Scientist: The chemical problem here is a mostly greasy patch edged with charge. The target, a bacterial antibiotic biosynthesis monooxygenase, offers a helical surface with Pro73, Leu74, Ala76, Ala77, Phe79 and Pro80, while Asp71 and Asp81 bring negative charge and Arg26 brings positive charge. A binder has to cover the small, flat apolar part and still satisfy the charges. What are we comparing?

Colleague: An 81-residue minibinder and its variants. Everything here, structures and outcomes alike, is computed; nothing has been measured at the bench.

Scientist: These are the two starting sequences.

Target: MTFWSMLTTKVDADAAASTIDVFVKRRCIEESAETIPGFRHGQLLQSTEDPGVLCVLCSWDDKASYQQWLDSPLRAAQFPDLQGINASDLVTGMFETVHDVAKP
Starting binder: SDKEARKKIRKFMRYLERIARKLEELDDPKYDKYLKMVEAFYEIFKEWANSPNPISPRKIKRFKIWRDYVITEAAKKGLKD

Predicted structure:
């Protein structure tokens, strides 16, 4: 069963573009993909209703794979490079897929 | 024990200070990212060592992982204490 992590944060709408740029240039999702064997997929999402709402949505083989990322020194090292974005987490979520439908 | 864990953390903080000083003396842009990481870990461990609450088992596990990573990276870069 696929394990999911969802990290939602809010910034000022006029700071959203620069926040996205910093996050993408830092390769935050790419670093987890490159270093955690159980990483599957990751996206940075922006709300279409409120441009200041951003979400990092990632999927993993299991909870242990996500925990390996949470314990990673590389993840901890990202925070100083992100502090200019006022990136304290607003909501953190963890999920397991309990029903999966794919379009043929 | 919590007292022993804090002692080990403070010892490693002194190691981080020495590495940071070496990197600052070298003043070589290729180490800028590593220096930022060393500085970030120092601040995190300072907060843990000075916390009024006992250091959680999860933080102790992370300390060991992060310490080993920093030491390994320093060795790869030829940065000896």
């Amino acid at each position: 069963m696929t394990f999911w992590s969802m990290l939602t944060t809010k910034v000022d709408a006029d700071a959203a573009a620069s926040t996205i740029d910093v996050f993408v240039k830092r390769r935050c999702i790419e670093e987890s993909a490159e270093t955690i064997p159980g990483f599957r997929h990751g996206q940075l999402l922006q709300s279409t209703e409120d441009p200041g709402v951003l979400c990092v949505l990632c999927s993993w083989d299991d909870k242990a794979s996500y925990q390996q990322w949470l314990d990673s020194p590389l993840r901890a090292a990202q925070f100083p490079d992100l502090q200019g974005i006022n990136a304290s987490d607003l909501v953190t979520g963890m999920f397991e897929t309990v029903h999966d439908v794919a379009k043929p | 024990s919590d007292k022993e864990a804090r002692k080990k953390i403070r010892k490693f903080m002194r190691y981080l200070e020495r590495i940071a000083r070496k990197l600052e003396e070298l003043d070589d842009p290729k180490y800028d990212k590593y220096l930022k990481m060393v500085e970030a870990f120092y601040e995190i461990f300072k907060e843990w060592a000075n916390s009024p609450n006992p250091i959680s088992p999860r933080k102790i596990k992370r300390f060991k992982i992060w310490r080993d990573y920093v030491i390994t990276e320093a060795a790869k870069k030829g940065l000896k204490d």

In the starting model, binder helix 2 places Met37 on the target's Ala77, Ala40 on Pro80, and Phe41 on Pro73 and Ala76. Binder helix 3 brings Lys61 and Arg62 to Asp71, Trp66 to Asp71, Ser72, Pro73 and Ala76, and Tyr69 to Pro73 and Leu74. The first variant combines Lys36 to Arg on helix 2 with Ile65 to Leu on helix 3. Lys36 makes only slight contact with the target's Asp81, and Ile65 only grazes Asp71 and Pro73. What happens?

Colleague: The pair is predicted to be beneficial, so it becomes the current lead. Arg36 now forms a salt bridge with the target's Asp81, while Leu65 touches the target as lightly as Ile65 did. The new charge pairing is the likelier source of the gain, though the two mutations aren't separated.

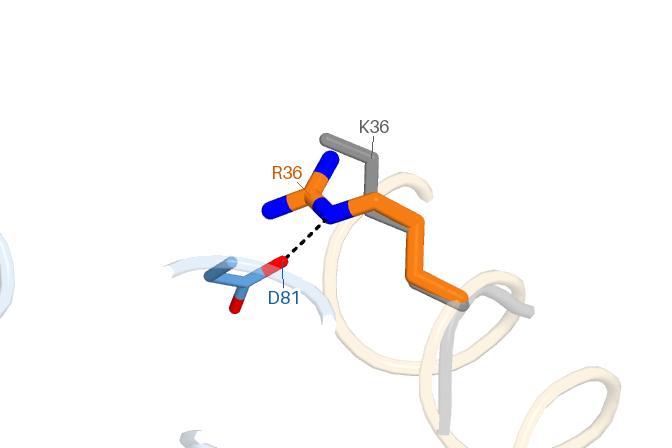
Close-up of the binder's Lys36 to Arg mutation, with the old side chain in gray, the new one in orange and the target's Asp81 in blue. In every panel, a dashed line is a polar contact in that particular model; the description keeps to bonds found in a majority of the models.

Scientist: Next, Ala40 to Tyr on helix 2 and Trp66 to Tyr on helix 3. Ala40 rests on the target's Pro80. Trp66 lies against Ser72, Pro73 and Ala76, and its side chain hydrogen-bonds to the backbone of Asp71. One residue grows and the other shrinks. Does the exchange pay?

Colleague: Yes, the modelled interaction gets stronger, and the current lead now carries both tyrosines. Tyr40 reaches Phe79 as well as Pro80. Tyr66 keeps Pro73 and Ala76 but gives up Ser72 and the hydrogen bond, while Leu65 settles against Asp71. The larger aromatic surface at position 40 may outweigh what is lost at 66, but only the combined result is known.

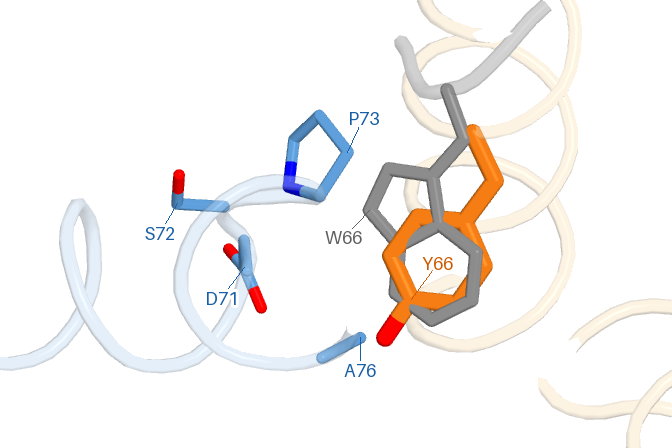
Close-up of the binder's Trp66 to Tyr mutation beside the target's Asp71, Ser72, Pro73 and Ala76.

Scientist: Now helix 2 again: Arg36 to Phe with Phe41 to Trp. Arg36 holds its salt bridge to the target's Asp81, and Phe41 covers Pro73, Ala76 and Ala77. Would more aromatic surface help?

Colleague: This variant is predicted to be strongly deleterious, and the current lead stays. The model no longer settles on a reliable placement, so there are no new contacts to read. Phe36 cannot pair with Asp81, and Trp41 may be too bulky for its place; either could contribute.

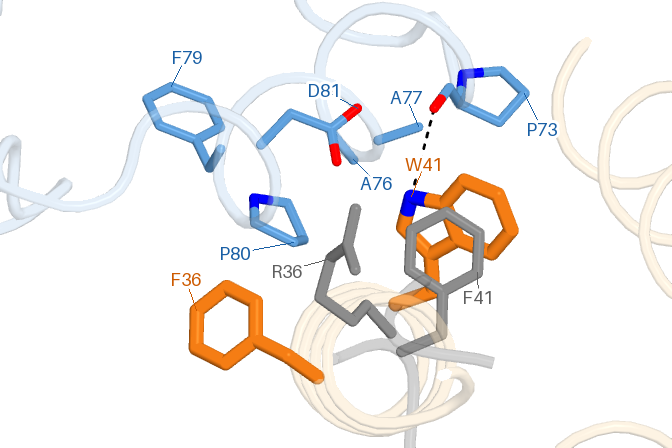
Close-up of the binder's Phe41 to Trp and Arg36 to Phe mutations, with the target's Pro73, Ala76, Ala77, Phe79, Pro80 and Asp81.

Scientist: Then a smaller residue at 41: Phe41 to Ile, together with Tyr66 to Lys. Phe41 has the same three target neighbours, and Tyr66 lies on Pro73 and Ala76. What do the predictions say?

Colleague: A large loss again; the modelled interaction gets much weaker and the lead is unchanged. No dependable binding arrangement emerges for either new residue. Both mutations remove an aromatic ring from around Pro73 and Ala76, which plausibly undermines the apolar contact, but their shares can't be told apart.

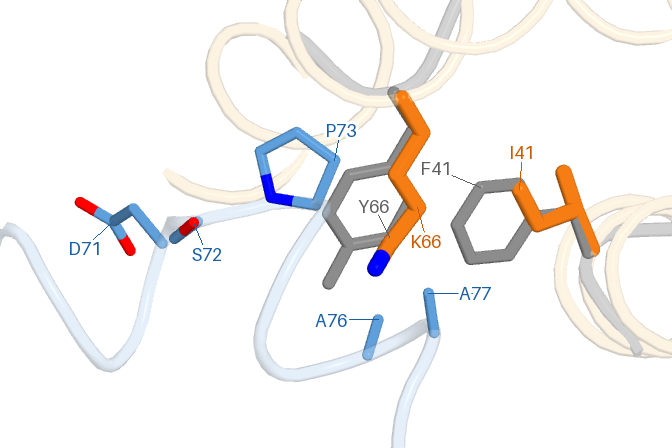
Close-up of the binder's Tyr66 to Lys and Phe41 to Ile mutations, laid onto the earlier design's pose, with the target's Asp71, Ser72, Pro73, Ala76 and Ala77.

Scientist: What about Met37 to Gly with Phe41 to Ser? Met37 sits on the target's Ala77, next to the surface that Phe41 covers.

Colleague: Far worse for predicted binding, so the current lead holds. The modelled pose is too uncertain to give contacts. Two apolar side chains are replaced by almost nothing at 37 and by a small polar group at 41, so lost apolar cover is a reasonable inference for the pair.

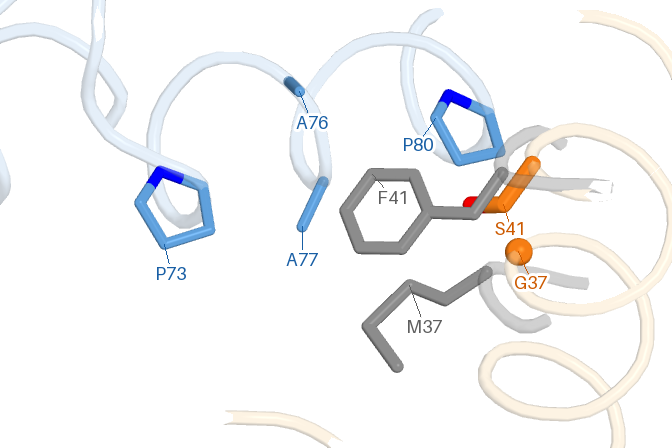
Close-up of the binder's Phe41 to Ser and Met37 to Gly mutations, laid onto the earlier design's pose, with the target's Pro73, Ala76, Ala77 and Pro80.

Scientist: The next variant pairs Lys33 to Arg on helix 2 with Ile55 to Val in a loop. Lys33 is only just within reach of the target's Asp81, and Ile55 has no steady target contact. Does either matter?

Colleague: Together they are predicted to be beneficial, and both enter the current lead. Arg33 packs on Asp81 and forms a salt bridge with it, although it also lies close to the target's Arg26, a like charge. Val55 still has no steady contact. The Asp81 pairing probably helps, but an indirect effect of Val55 can't be excluded.

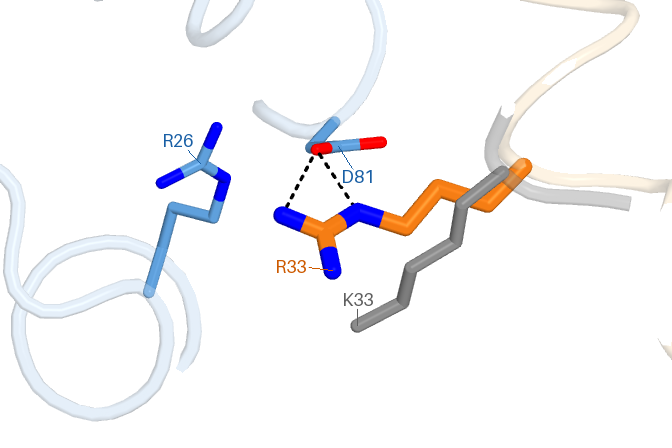
Close-up of the binder's Lys33 to Arg mutation, with the target's Arg26 and Asp81.

Scientist: On helix 3, consider Lys61 to Ala with Tyr66 to Arg. Lys61 makes a salt bridge with the target's Asp71; Tyr66 still covers Pro73 and Ala76. One positive charge goes and another arrives close by.

Colleague: The swap is predicted to be strongly deleterious, and the lead stays as it was. There is no trustworthy pose from which to read replacement contacts. A charged Arg66 is a poor substitute for an aromatic ring over Pro73 and Ala76, and Ala61 cannot pair with Asp71, so both may weigh against it.

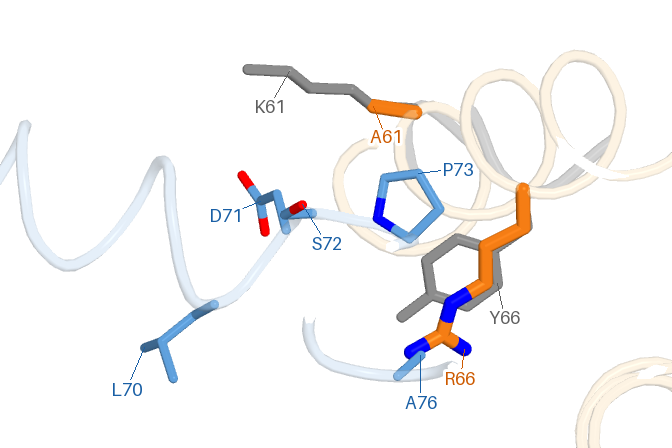
Close-up of the binder's Tyr66 to Arg and Lys61 to Ala mutations, laid onto the earlier design's pose, with the target's Leu70, Asp71, Ser72, Pro73 and Ala76.

Scientist: And Lys61 to Asn with Tyr69 to Asp? Lys61 has the same salt bridge, while Tyr69 packs against the target's Pro73 and Leu74.

Colleague: Predicted binding drops sharply here too, leaving the current lead in place. The model gives no firm position for Asn61 or Asp69. The pair removes a positive charge and adds a negative one on a helix that faces the target's Asp71, and it also loses the Tyr69 ring; any of these could hurt.

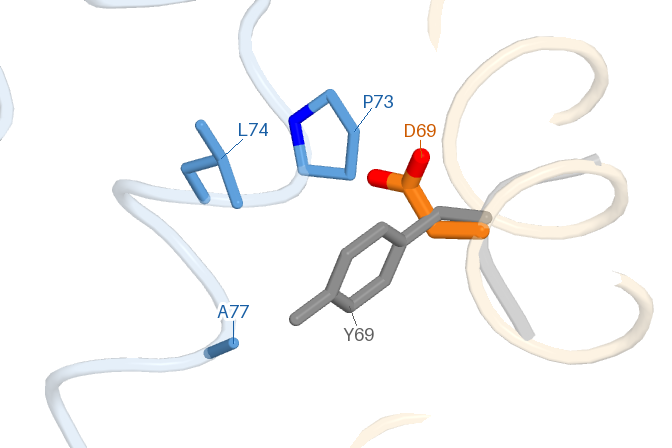
Close-up of the binder's Tyr69 to Asp mutation, laid onto the earlier design's pose, with the target's Pro73, Leu74 and Ala77.

Scientist: Here is a single, conservative mutation: Arg62 to Lys. Arg62 packs on the target's Asp71 and forms a salt bridge with it. Charge is kept, so is anything lost?

Colleague: Something is: the change is predicted to be deleterious, though less severely than the last few, and the lead doesn't move. Lys62 still packs on Asp71 but no longer makes the salt bridge, and neighbouring Lys61 loses its own. Weaker charge pairing around Asp71 fits the result, and with only one mutation, the effect belongs to position 62.

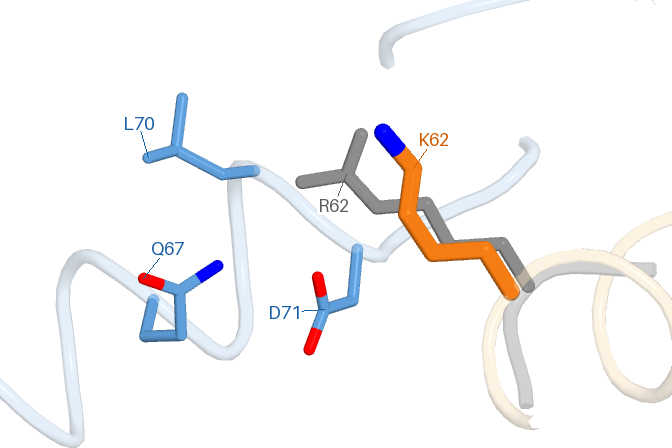
Close-up of the binder's Arg62 to Lys mutation, with the target's Gln67, Leu70 and Asp71.

Scientist: Back to position 37, with Met37 to Arg and Leu65 to Ile. Met37 packs on the target's Ala77, and Leu65 on Asp71. Could another arginine use Asp81?

Colleague: It does reach Asp81 in the model, yet the variant is predicted to be strongly deleterious and isn't carried forward. Arg37 forms that salt bridge and packs on Ala77, but lies near the target's Arg26. Ile65 moves to Pro73, and Phe41 loses Ala77. These contacts don't fully explain so large a drop, since the lead's Arg33 also tolerates being near Arg26.

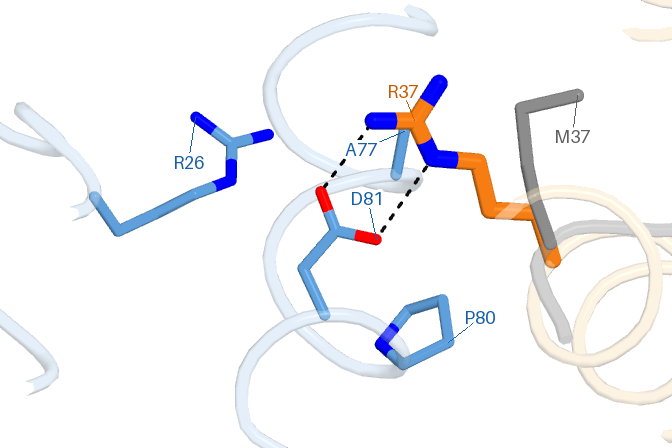
Close-up of the binder's Met37 to Arg mutation, with the target's Arg26, Ala77, Pro80 and Asp81.

Scientist: Now Met37 to Ala alone. The methionine's contact with Ala77 is at stake, and nothing else changes in the sequence.

Colleague: The modelled interaction gets stronger, so Ala37 joins the current lead. Ala37 itself makes only marginal contact with Ala77 and Pro80. Around it, Arg33 now packs on the target's Arg26 while keeping its salt bridge to Asp81, Tyr40 gains Ala76, and Phe41 gives up Ala77. A smaller side chain may let its neighbours fit better.

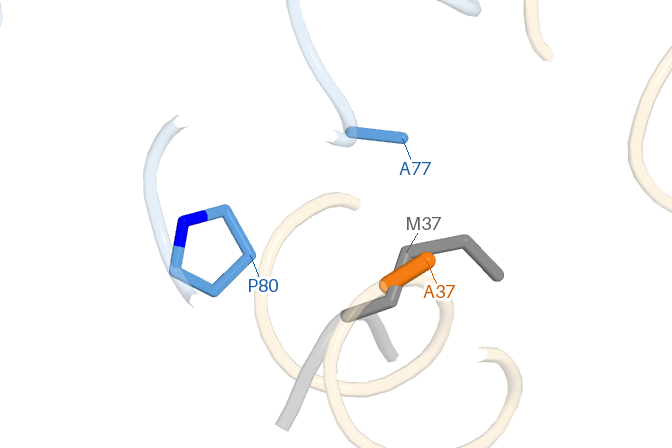
Close-up of the binder's Met37 to Ala mutation, with the target's Ala77 and Pro80.

Scientist: With that lead, try Arg33 to Lys and Phe41 to Trp. Arg33 has the contacts just described, and Phe41 now covers Pro73 and Ala76. Does tryptophan fare differently beside the smaller Ala37?

Colleague: It doesn't appear to: the variant is predicted to be far worse, and the lead remains. No reliable contacts can be assigned to Lys33 or Trp41. Excess bulk at 41 is again a plausible cause, though the change at 33 came with it.

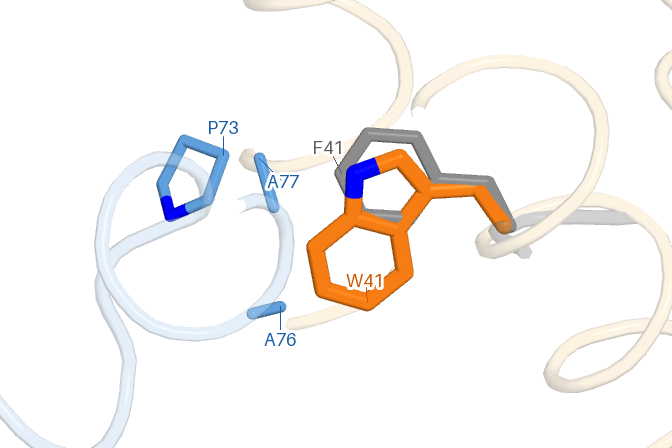
Close-up of the binder's Phe41 to Trp mutation, laid onto the earlier design's pose, with the target's Pro73, Ala76 and Ala77.

Scientist: Next, Arg36 to Asp with Arg62 to Leu. Arg36 packs on the target's Pro80 and pairs with Asp81; Arg62 packs on and pairs with Asp71.

Colleague: Strongly deleterious, by prediction, so neither mutation is kept. Asp36 now sits near the like-charged Asp81, and Leu62 packs on Asp71 without a salt bridge. Elsewhere, the binder's Arg58 loses its packing on Gln67 and Leu65 its packing on Asp71. Losing two charge pairings and gaining a repulsion fits the large drop.

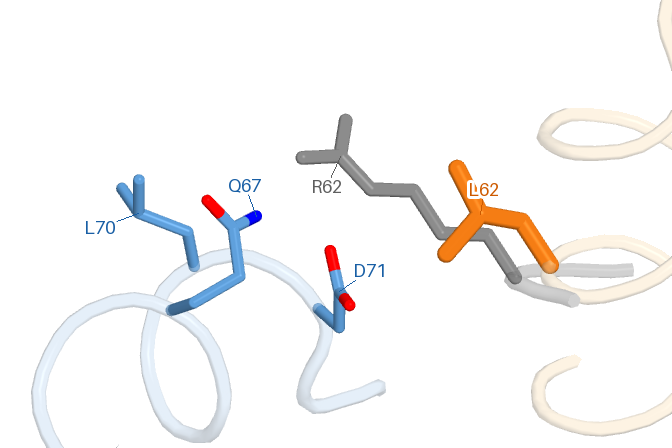
Close-up of the binder's Arg62 to Leu mutation, with the target's Gln67, Leu70 and Asp71.

Scientist: Then Arg33 to Gln by itself. Arg33 pairs with Asp81 and packs on the target's Arg26, despite the like charge. How much does the positive charge matter?

Colleague: Surprisingly little: the mutation is predicted to be neutral, and the lead stays with Arg33. Gln33 keeps its packing on Arg26 but has no salt bridge to Asp81. Relief from the like charge may offset the lost pairing.

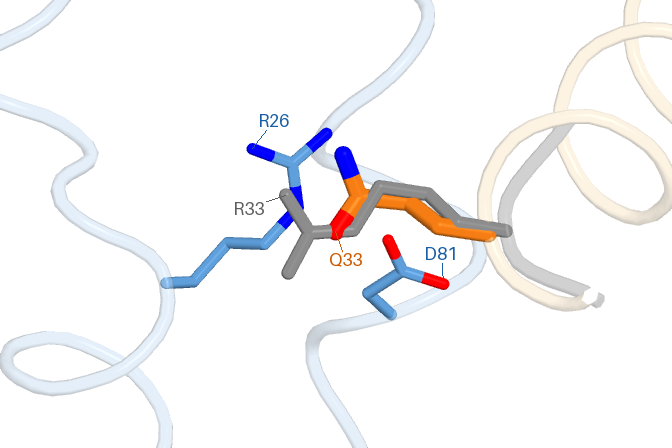
Close-up of the binder's Arg33 to Gln mutation, with the target's Arg26 and Asp81.

Scientist: Does the same swap work at 36? This variant has Arg36 to Gln, plus Tyr66 to Leu. Arg36 still touches Pro80 and pairs with Asp81, and Tyr66 covers Pro73 and Ala76.

Colleague: Predicted binding falls steeply, and the lead is unchanged. The model can't place the new side chains with confidence. Gln36 lacks the charge to pair with Asp81 and Leu66 lacks an aromatic ring, so either loss may matter.

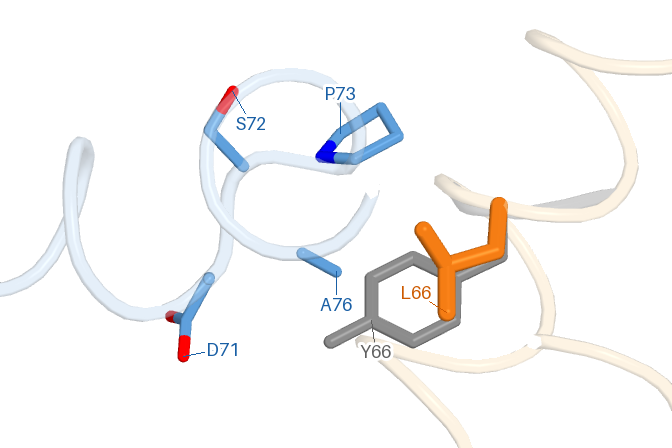
Close-up of the binder's Tyr66 to Leu mutation, laid onto the earlier design's pose, with the target's Asp71, Ser72, Pro73 and Ala76.

Scientist: Finally, Phe41 to Leu with Tyr66 to Ile. Both old residues lie on the target's Pro73 and Ala76, and both replacements are apolar. Is greasiness enough?

Colleague: Apparently not; the pair is predicted to be strongly deleterious. No well-defined pose remains to supply new contacts. Losing both aromatic rings over the same patch is the simplest inference, without a way to divide the blame.

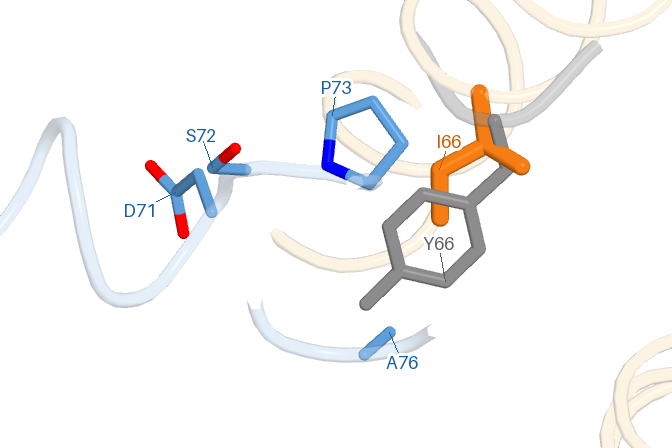
Close-up of the binder's Tyr66 to Ile mutation, laid onto the earlier design's pose, with the target's Asp71, Ser72, Pro73 and Ala76.

Scientist: So which design stands at the end?

Colleague: The lead set by Met37 to Ala, which is predicted to bind far better than the start. It carries Arg33, Arg36, Ala37, Tyr40, Val55, Leu65 and Tyr66.

Final binder: SDKEARKKIRKFMRYLERIARKLEELDDPKYDRYLRAVEYFYEIFKEWANSPNPVSPRKIKRFKLYRDYVITEAAKKGLKD

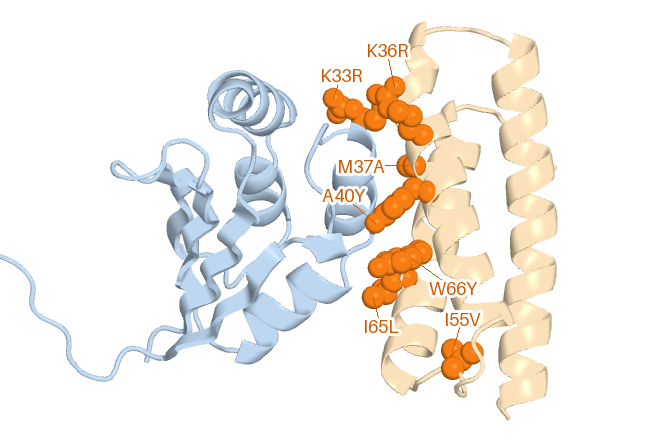
The whole final complex, with the target in pale blue, the binder in pale orange and the side chains that differ from the start as orange spheres.

Scientist: What does this target want from a binder?

Colleague: The predictions favor aromatic cover over the apolar patch, framed by positive charge. Phe41 and Tyr66 share the target's Pro73 and Ala76. Every replacement tried for Phe41 (Trp, Ile, Ser, Leu) and for Tyr66 (Lys, Arg, Leu, Ile) falls in a much weaker variant, though always alongside another mutation. Tyr40 extends the cover to Phe79 and Pro80, and Tyr69 to Leu74.

Scientist: And the charges?

Colleague: At Asp71, keep the positive cluster of Arg58, Lys61 and Arg62. The evidence is clearest for Arg62, where even lysine alone is predicted to be worse; Arg58 was never varied. At Asp81, Arg36 looks valuable, since Phe, Asp and Gln there all appear in much weaker pairs. Arg33 is more negotiable, because glutamine alone is neutral.

Scientist: What should be avoided?

Colleague: Avoid negative charge facing Asp71 or Asp81, and don't assume that more bulk or one more salt bridge helps. Position 37 favors a small alanine over methionine, while glycine and arginine there appear only in much weaker pairs. Leucine at 65 sits in the best design, but its own share is unresolved.